Interviewer: The target is the periplasmic copper-binding protein CopC from Alphaproteobacteria: MRRVFVSAAAALLVVAGAANAHPKLVSATPATNATVAKPARVTLRFSEKLMPKFSGADLMMTGMNGMKHAPMKVASAATVAPDGRTLVITPKSPLGAGTYSVAWHVVSADTHRITGNHAFAVK

The starting nanobody is: EVQLVESGGGLVQTGDSLRLSCAASGSISSDDLMAWFRQAPGKQRELVARVESDGDTKYADFAKVRFTISRDTAKQTVYLQMSSLRPEDTAVYYCAVISRRAKYWGQGTQVTVSS

The predicted pose of the binder on its target:
Amino acid sequence: MRRVFVSAAAALLVVAGAANAHPKLVSATPATNATVAKPARVTLRFSEKLMPKFSGADLMMTGMNGMKHAPMKVASAATVAPDGRTLVITPKSPLGAGTYSVAWHVVSADTHRITGNHAFAVK
Amino acid sequence: EVQLVESGGGLVQTGDSLRLSCAASGSISSDDLMAWFRQAPGKQRELVARVESDGDTKYADFAKVRFTISRDTAKQTVYLQMSSLRPEDTAVYYCAVISRRAKYWGQGTQVTVSS
């Protein structure tokens, strides 16, 4: 009885947590500078677990009808997902066509704070 | 705006103890996180210890046994009691306050541990 297991040796690269690594944005939906229809939420996945109390974001509309304008705050809620690594920004009302920016800040479990912006468009 | 003033650093010998203090000028929220970081020459700034408003603490591995963080919320002050100091503890020690919206740093206080 011969079992050829190509075990996908998924080399799980268990990166032993670097004690001083800063959190990094790993992926986002919508993707950076993407144009999407009617996104229900924005998700930002980070390389490290986050402290929910000290992590958050503001959603801003930055343009409409092909014209940029001063950032205007859009009512939204930001929460850390159960995986502890994803910041989820949920608009309170459907997003209209235009350009948007998420101004985010996160604090990792190792107490490192970083900030950034994430842009996308809605058609 | 918030300013943080560290004190208590100095030159000491291996095995000595030091107590660092950091007082915030300006109002901080009792909800804010207070922490000590350190930076040795040629190294990145690293967490030593943090304390949350509910008293919950986290220590770096090198600090777990020898150092104690505490805070006095009424005085807006955080302390770091360091004992059994070693030459490897030589660094500039920085106080930090982390709010829901911002992070503030002190100017730093030098701790030098001679053999």
């Amino acid at each position: 009885m011969r079992r050829v297991f190509v075990s996908a040796a998924a080399a799980l690269l268990v990166v032993a947590g670097a004690a001083n690594a800063h959190p990094k944005l790993v992926s986002a939906t919508p993707a950076t500078n993407a144009t999407v229809a009617k996104p229900a939420r924005v998700t930002l996945r980070f390389s490290e677990k986050l402290m929910p109390k000290f992590s958050g974001a503001d959603l801003m509309m930055t343009g409409m009808n092909g014209m940029k304008h001063a950032p205007m705050k859009v009512a939204s809620a930001a929460t850390v997902a159960p995986d502890g690594r994803t910041l989820v920004i949920t608009p309170k009302s459907p997003l209209g066509a235009g350009t948007y920016s998420v101004a985010w800040h996160v604090v990792s479990a190792d107490t490192h704070r970083i900030t950034g912006n994430h842009a996308f468009a809605v058609k | 705006e918030v300013q943080l003033v560290e004190s208590g650093g100095g030159l000491v010998q291996t095995g000595d103890s030091l107590r660092l203090s950091c007082a915030a000028s300006g109002s901080i929220s009792s909800d804010d996180l207070m922490a000590w970081f350190r930076q040795a020459p040629g190294k990145q700034r690293e967490l030593v210890a943090r304390v949350e408003s509910d008293g919950d603490t986290k220590y770096a591995d090198f600090a777990k046994v020898r150092f104690t963080i505490s805070r006095d919320t009424a005085k807006q002050t955080v302390y770091l009691q360091m004992s059994s100091l070693r030459p490897e503890d030589t660094a500039v020690y920085y106080c930090a306050v982390i709010s829901r919206r911002a992070k503030y740093w002190g100017q730093g206080t030098q701790v030098t541990v001679s053999s």

Designer: All structures and outcomes here are computed predictions, with no experimental confirmation.

Interviewer: Numbering sequentially along each chain, the first trial makes Lys58→Arg in the nanobody's CDR2 and Ser99→Arg in CDR3. Which way does affinity shift?

Designer: Downward; predicted affinity drops. Lys58 forms a salt bridge with target Asp110, and Ser99 grazes target Phe54. Arginine keeps the charge at 58, but the variant has no reliable pose, so neither substitution can be singled out. The starting design remains the reference, the best so far.

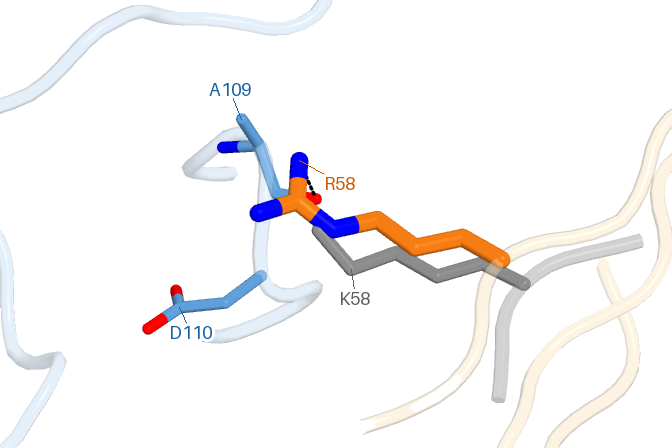
Lys58→Arg near target Ala109 and Asp110, with the old side chain gray, the new one orange and target residues blue. Dashes in these pictures mark polar contacts in a single prediction; the text goes by what most predictions agree on, which may be fewer bonds.

Interviewer: Do Glu52→Asp and Ser53→Arg in CDR2, with Ser99→Asn, leave binding intact?

Designer: No, they impair predicted binding. The original residues only brush the target around Met51, Lys53 and Phe54, and their replacements touch it lightly at most. Elsewhere, binder Arg100 gains a backbone hydrogen bond to target Arg113, but packing is lost between binder Leu33 and target Thr111, and between Arg100 and target Lys53. Those losses may outweigh the gain.

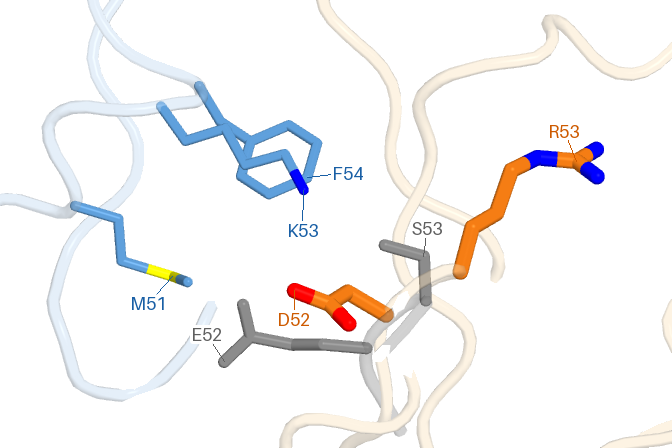
Glu52→Asp and Ser53→Arg near target Met51, Lys53 and Phe54.

Interviewer: True or false: Leu33→Ile in CDR1 with Ile98→Leu in CDR3 would favor binding.

Designer: False; they are predicted to disfavor it strongly. Leu33 rests against target Met51, Phe54 and Thr111, and Ile98 also meets Thr111. The variant cannot be placed with confidence. Both substitutions merely move a branch in a hydrophobic side chain, which suggests that shape matters here.

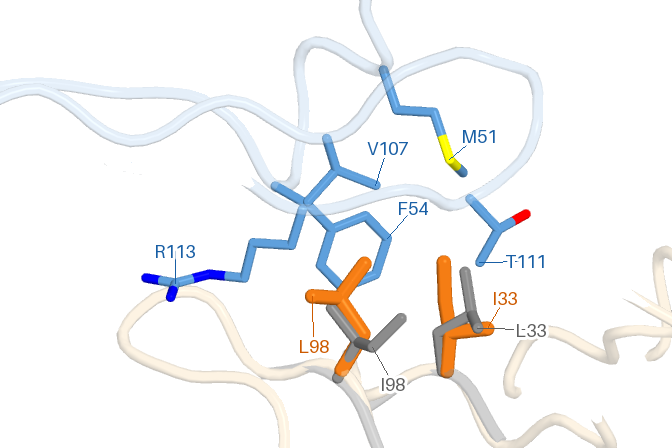
Leu33→Ile and Ile98→Leu, overlaid on the reference pose, near target Met51, Phe54 and Thr111.

Interviewer: Where does Ile98→Lys alone send affinity?

Designer: Sharply downward in the prediction, with no dependable pose. Isoleucine offers target Thr111 a nonpolar surface, whereas lysine probably brings a charge into a sheltered spot with no partner to compensate it.

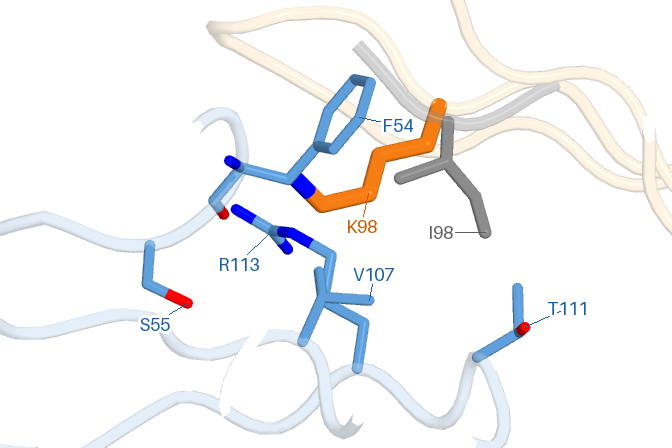
Ile98→Lys, overlaid on the reference pose, near target Phe54, Val107, Thr111 and Arg113.

Interviewer: Does binding survive Leu33→Trp, Ser99→Asp and Arg101→Gly?

Designer: No, modelled binding is badly impaired, and no clear pose emerges. Tryptophan may be too bulky for leucine's place, aspartate adds charge near target Phe54, and glycine could loosen the backbone that hydrogen-bonds to target Arg113. Their effects cannot be separated.

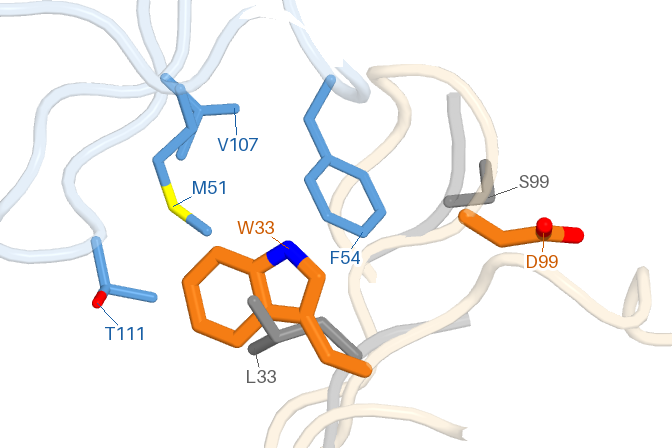
Leu33→Trp and Ser99→Asp, overlaid on the reference pose, near target Met51, Phe54 and Thr111.

Interviewer: True or false: Arg50→Ser in CDR2 with Arg100→Asn in CDR3 would favor binding.

Designer: False; expected binding is far weaker. Arg50 lies against target Met51 and Thr111, hydrogen-bonding to Thr111 and the Ala109 backbone. Arg100 lies along target Lys53 and bonds to its backbone. The shorter replacements probably cannot reach as far, though the new pose is too uncertain to tell.

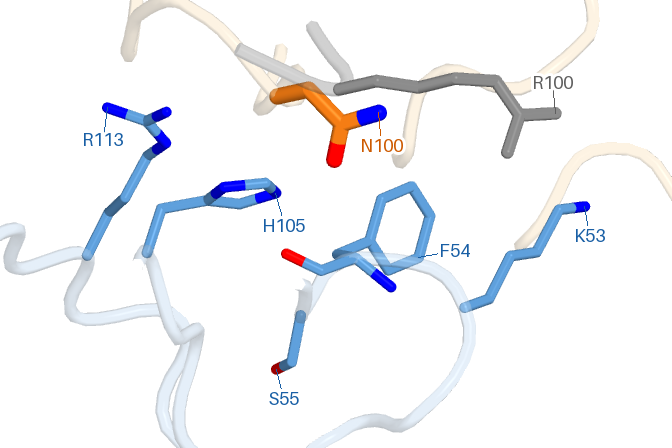
Arg100→Asn near target Lys53, Phe54 and His105.

Interviewer: Predict how Ile98→Val with Ser99→Thr shifts affinity.

Designer: Upward; computed affinity rises, and this becomes the reference. Val98 packs against target Phe54, where isoleucine met Thr111, while Thr99 still only skims Phe54. In the binder's framework, Phe37 gains contact with target His112 and Leu47 leaves target Thr111. The smaller valine may let the surfaces settle differently, but threonine could contribute too.

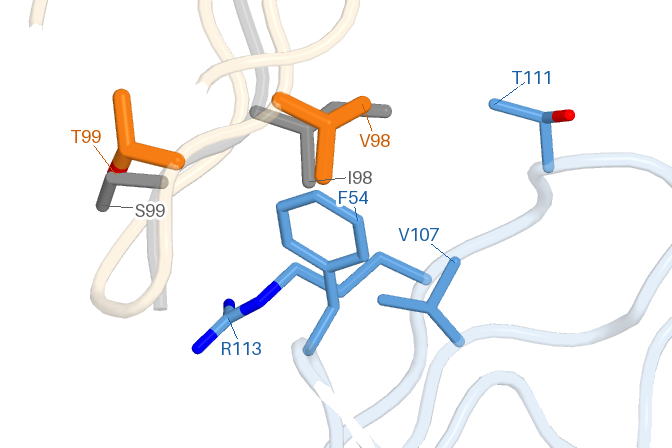
Ile98→Val and Ser99→Thr near target Phe54, Val107 and Thr111.

Interviewer: Does Leu33→Met leave binding intact?

Designer: No, it weakens predicted binding. Methionine reaches the same target residues, Met51, Phe54 and Thr111, but binder Phe37 loses its contact with target His112. A flexible, unbranched chain may seat the nanobody less well than leucine does.

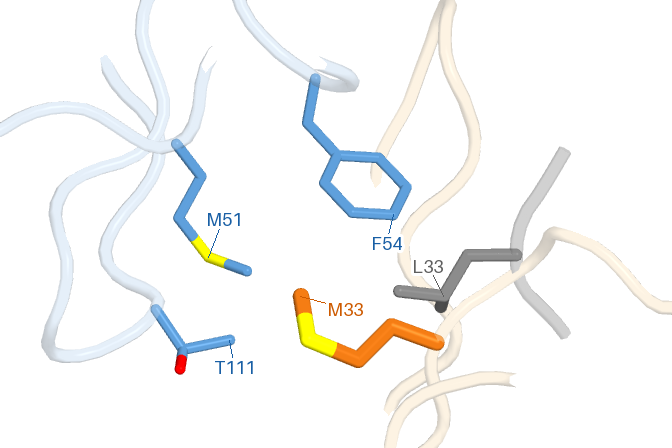
Leu33→Met near target Met51, Phe54 and Thr111.

Interviewer: True or false: relative to the reference, Arg50→Ser alone would favor binding.

Designer: False; predicted binding falls steeply, leaving no trustworthy pose. This isolates position 50. Serine is presumably too short to replace arginine's hydrogen bonds to target Ala109 and Thr111, or its packing against Met51.

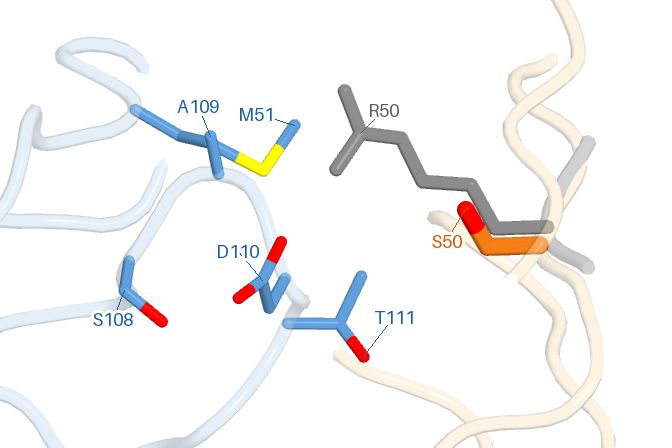
Arg50→Ser near target Met51, Ala109 and Thr111.

Interviewer: Which way do Asp31→Ala, Leu33→Gly and Arg100→His move affinity?

Designer: Far downward, as modelled. Asp31, in CDR1, and Arg100 both contact target Lys53, and glycine removes the whole side chain that covers target Met51, Phe54 and Thr111. Lost packing is a plausible cause, but there is no settled pose to inspect.

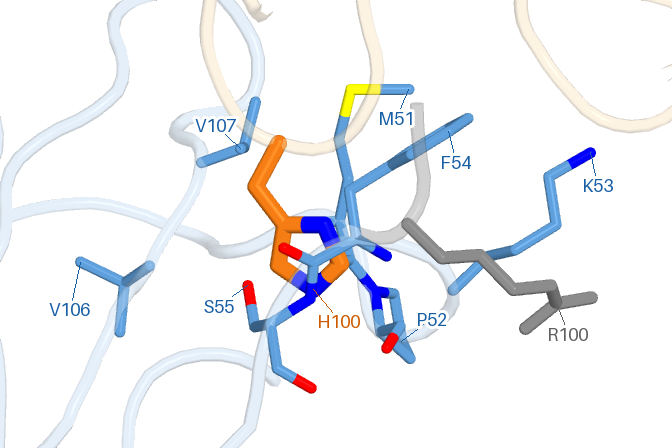
Arg100→His, overlaid on the reference pose, near target Lys53, Phe54 and Ser55.

Interviewer: Is binding preserved with Arg100→Tyr and Arg101→Tyr?

Designer: Yes, and it is predicted to improve, so both join the reference. Arg100 leaned on target Lys53, a like charge. Tyr100 instead lies against target Phe54, Gly56 and His105, with backbone hydrogen bonds to His105 and Arg113. Tyr101 keeps the backbone bond to Arg113.

Binder Glu52 also gains a salt bridge with target Lys53, although binder Asp31 and Lys103 each lose a hydrogen bond and Val98 loses its packing. The ring's new contacts may explain the gain, but the substitutions come as a pair.

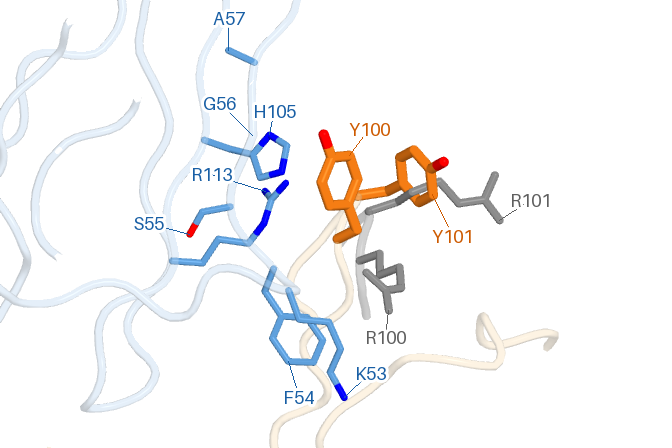
Arg100→Tyr and Arg101→Tyr near target Phe54, Gly56, His105 and Arg113.

Interviewer: True or false: Leu33→Thr, Arg50→Trp and Asp54→Glu would favor binding.

Designer: False; computed binding is much worse, and the pose is unresolved. Threonine offers less nonpolar surface than leucine, and tryptophan is unlikely to reproduce arginine's bonds to target Ala109 and Thr111. Binder Asp54, in CDR2, only grazes target Lys53, making it a less obvious suspect.

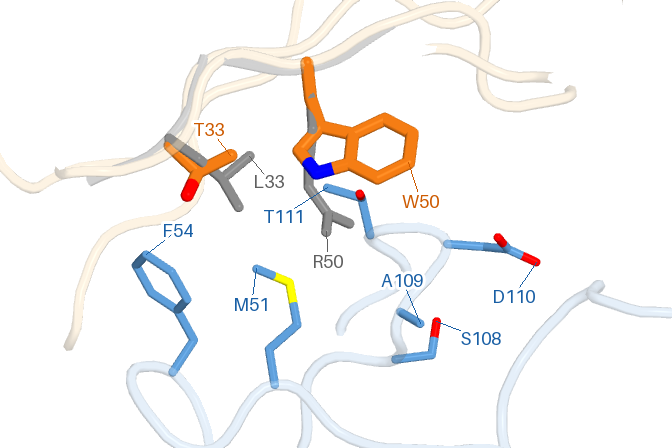
Arg50→Trp and Leu33→Thr, overlaid on the reference pose, near target Met51, Phe54, Ala109 and Thr111.

Interviewer: In which direction do Tyr100→His and Tyr101→Phe take affinity?

Designer: Downward, by a large predicted margin. The backbone hydrogen bonds persist at both positions, but His100 contacts target Lys53 and gives up tyrosine's packing against Phe54, Gly56 and His105. That suggests the packing matters, although the hydroxyl lost at 101 could also count.

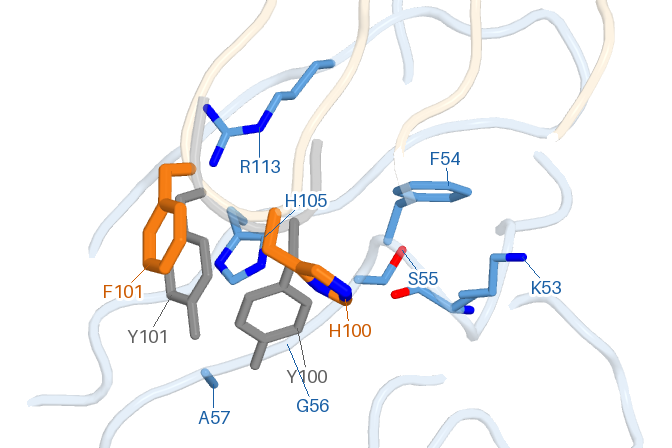
Tyr100→His and Tyr101→Phe near target Lys53, Phe54, His105 and Arg113.

Interviewer: Does Lys103→Thr, in CDR3, leave binding intact?

Designer: Yes, and predicted binding improves, making this the reference. Lysine lay against target Arg113 and bonded to its backbone; threonine also hydrogen-bonds to that residue. Backbone bonds to Arg113 now come from binder Thr99 and Ala102 in place of Tyr101, and Val98 regains target Phe54. Removing a positive charge beside the arginine may let the loop fit more closely.

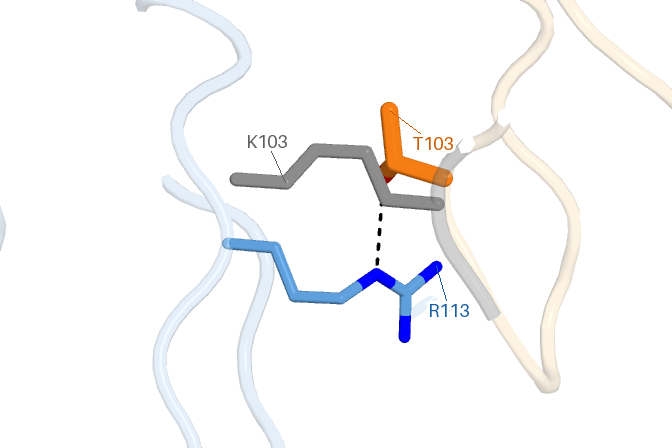
Lys103→Thr near target Arg113.

Interviewer: True or false: Arg50→Lys with Tyr100→Phe would favor binding.

Designer: False; the pair is expected to disfavor it. Phe100 retains tyrosine's contacts. Lys50 keeps the hydrogen bonds to target Ala109 and Thr111 but loses the packing against Met51. Target Lys53 also trades its salt bridge with binder Glu52 for a hydrogen bond with binder Ser53. The contacts point toward position 50 without clearing phenylalanine.

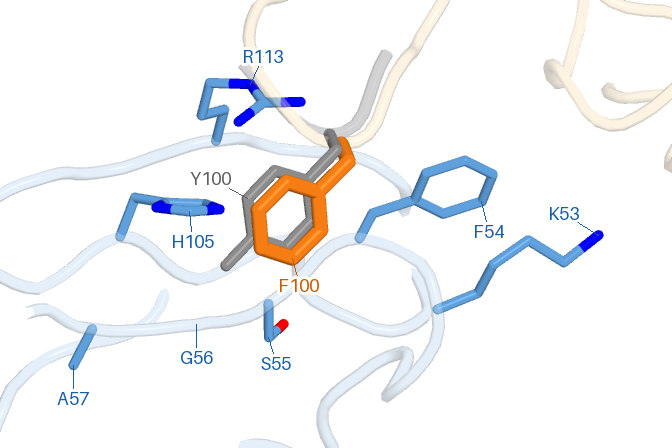
Tyr100→Phe near target Phe54, Gly56 and His105.

Interviewer: How does affinity shift with Ser30→Asp and Asp32→Asn in CDR1, plus Ser53→Leu?

Designer: Upward; predicted affinity rises, and all three are kept. Position 30 has no lasting target contact either way, 32 still skims target Phe54, and 53 loses a faint touch with target Lys53. Binder Asp31 regains a salt bridge with Lys53, perhaps helped by its altered neighbors. The substituted residues' own contacts do not explain the gain.

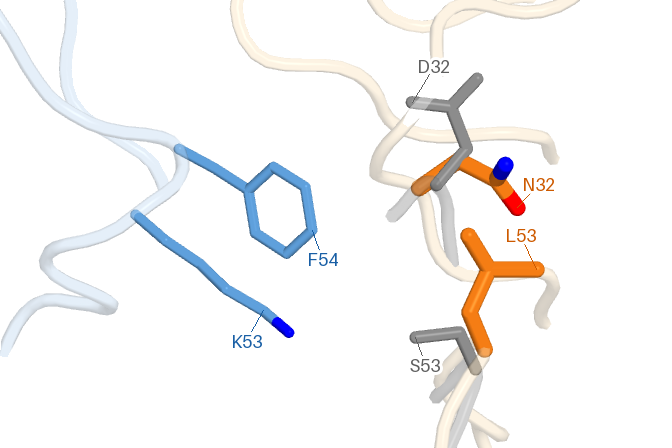
Asp32→Asn and Ser53→Leu near target Lys53 and Phe54.

Interviewer: Which design is best overall?

Designer: That last one, with far better predicted binding than the start and a confidently modelled interface. It carries Ser30→Asp, Asp32→Asn, Ser53→Leu, Ile98→Val, Ser99→Thr, Arg100→Tyr, Arg101→Tyr and Lys103→Thr.

Its sequence is: EVQLVESGGGLVQTGDSLRLSCAASGSISDDNLMAWFRQAPGKQRELVARVELDGDTKYADFAKVRFTISRDTAKQTVYLQMSSLRPEDTAVYYCAVVTYYATYWGQGTQVTVSS

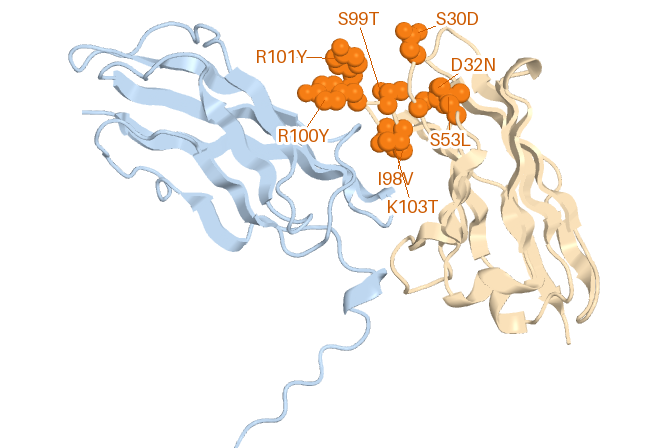
The final complex, with the target pale blue, the binder pale orange and side chains that differ from the start as orange spheres.

Interviewer: What does this target want from a binder?

Designer: The predictions favor closely fitted nonpolar side chains: binder Leu33 against target Met51, Phe54 and Thr111, Val98 against target Phe54 and Val107, and Phe37 against target Thr111 and His112. They favor tyrosine at 100, covering target Phe54, Gly56 and His105, and a small, neutral threonine at 103, with the CDR3 backbone bonding to target Arg113.

Arginine at 50 supplies both packing and hydrogen bonds. Around it, charges pair up: binder Asp31 and Glu52 with target Lys53, and binder Lys58 with target Asp110.

The predictions argue against lysine at 98 or 103, and against replacing Leu33 or Arg50. Every variant that alters either of those two fares worse, even with conservative substitutions, although only Leu33→Met and Arg50→Ser appear on their own.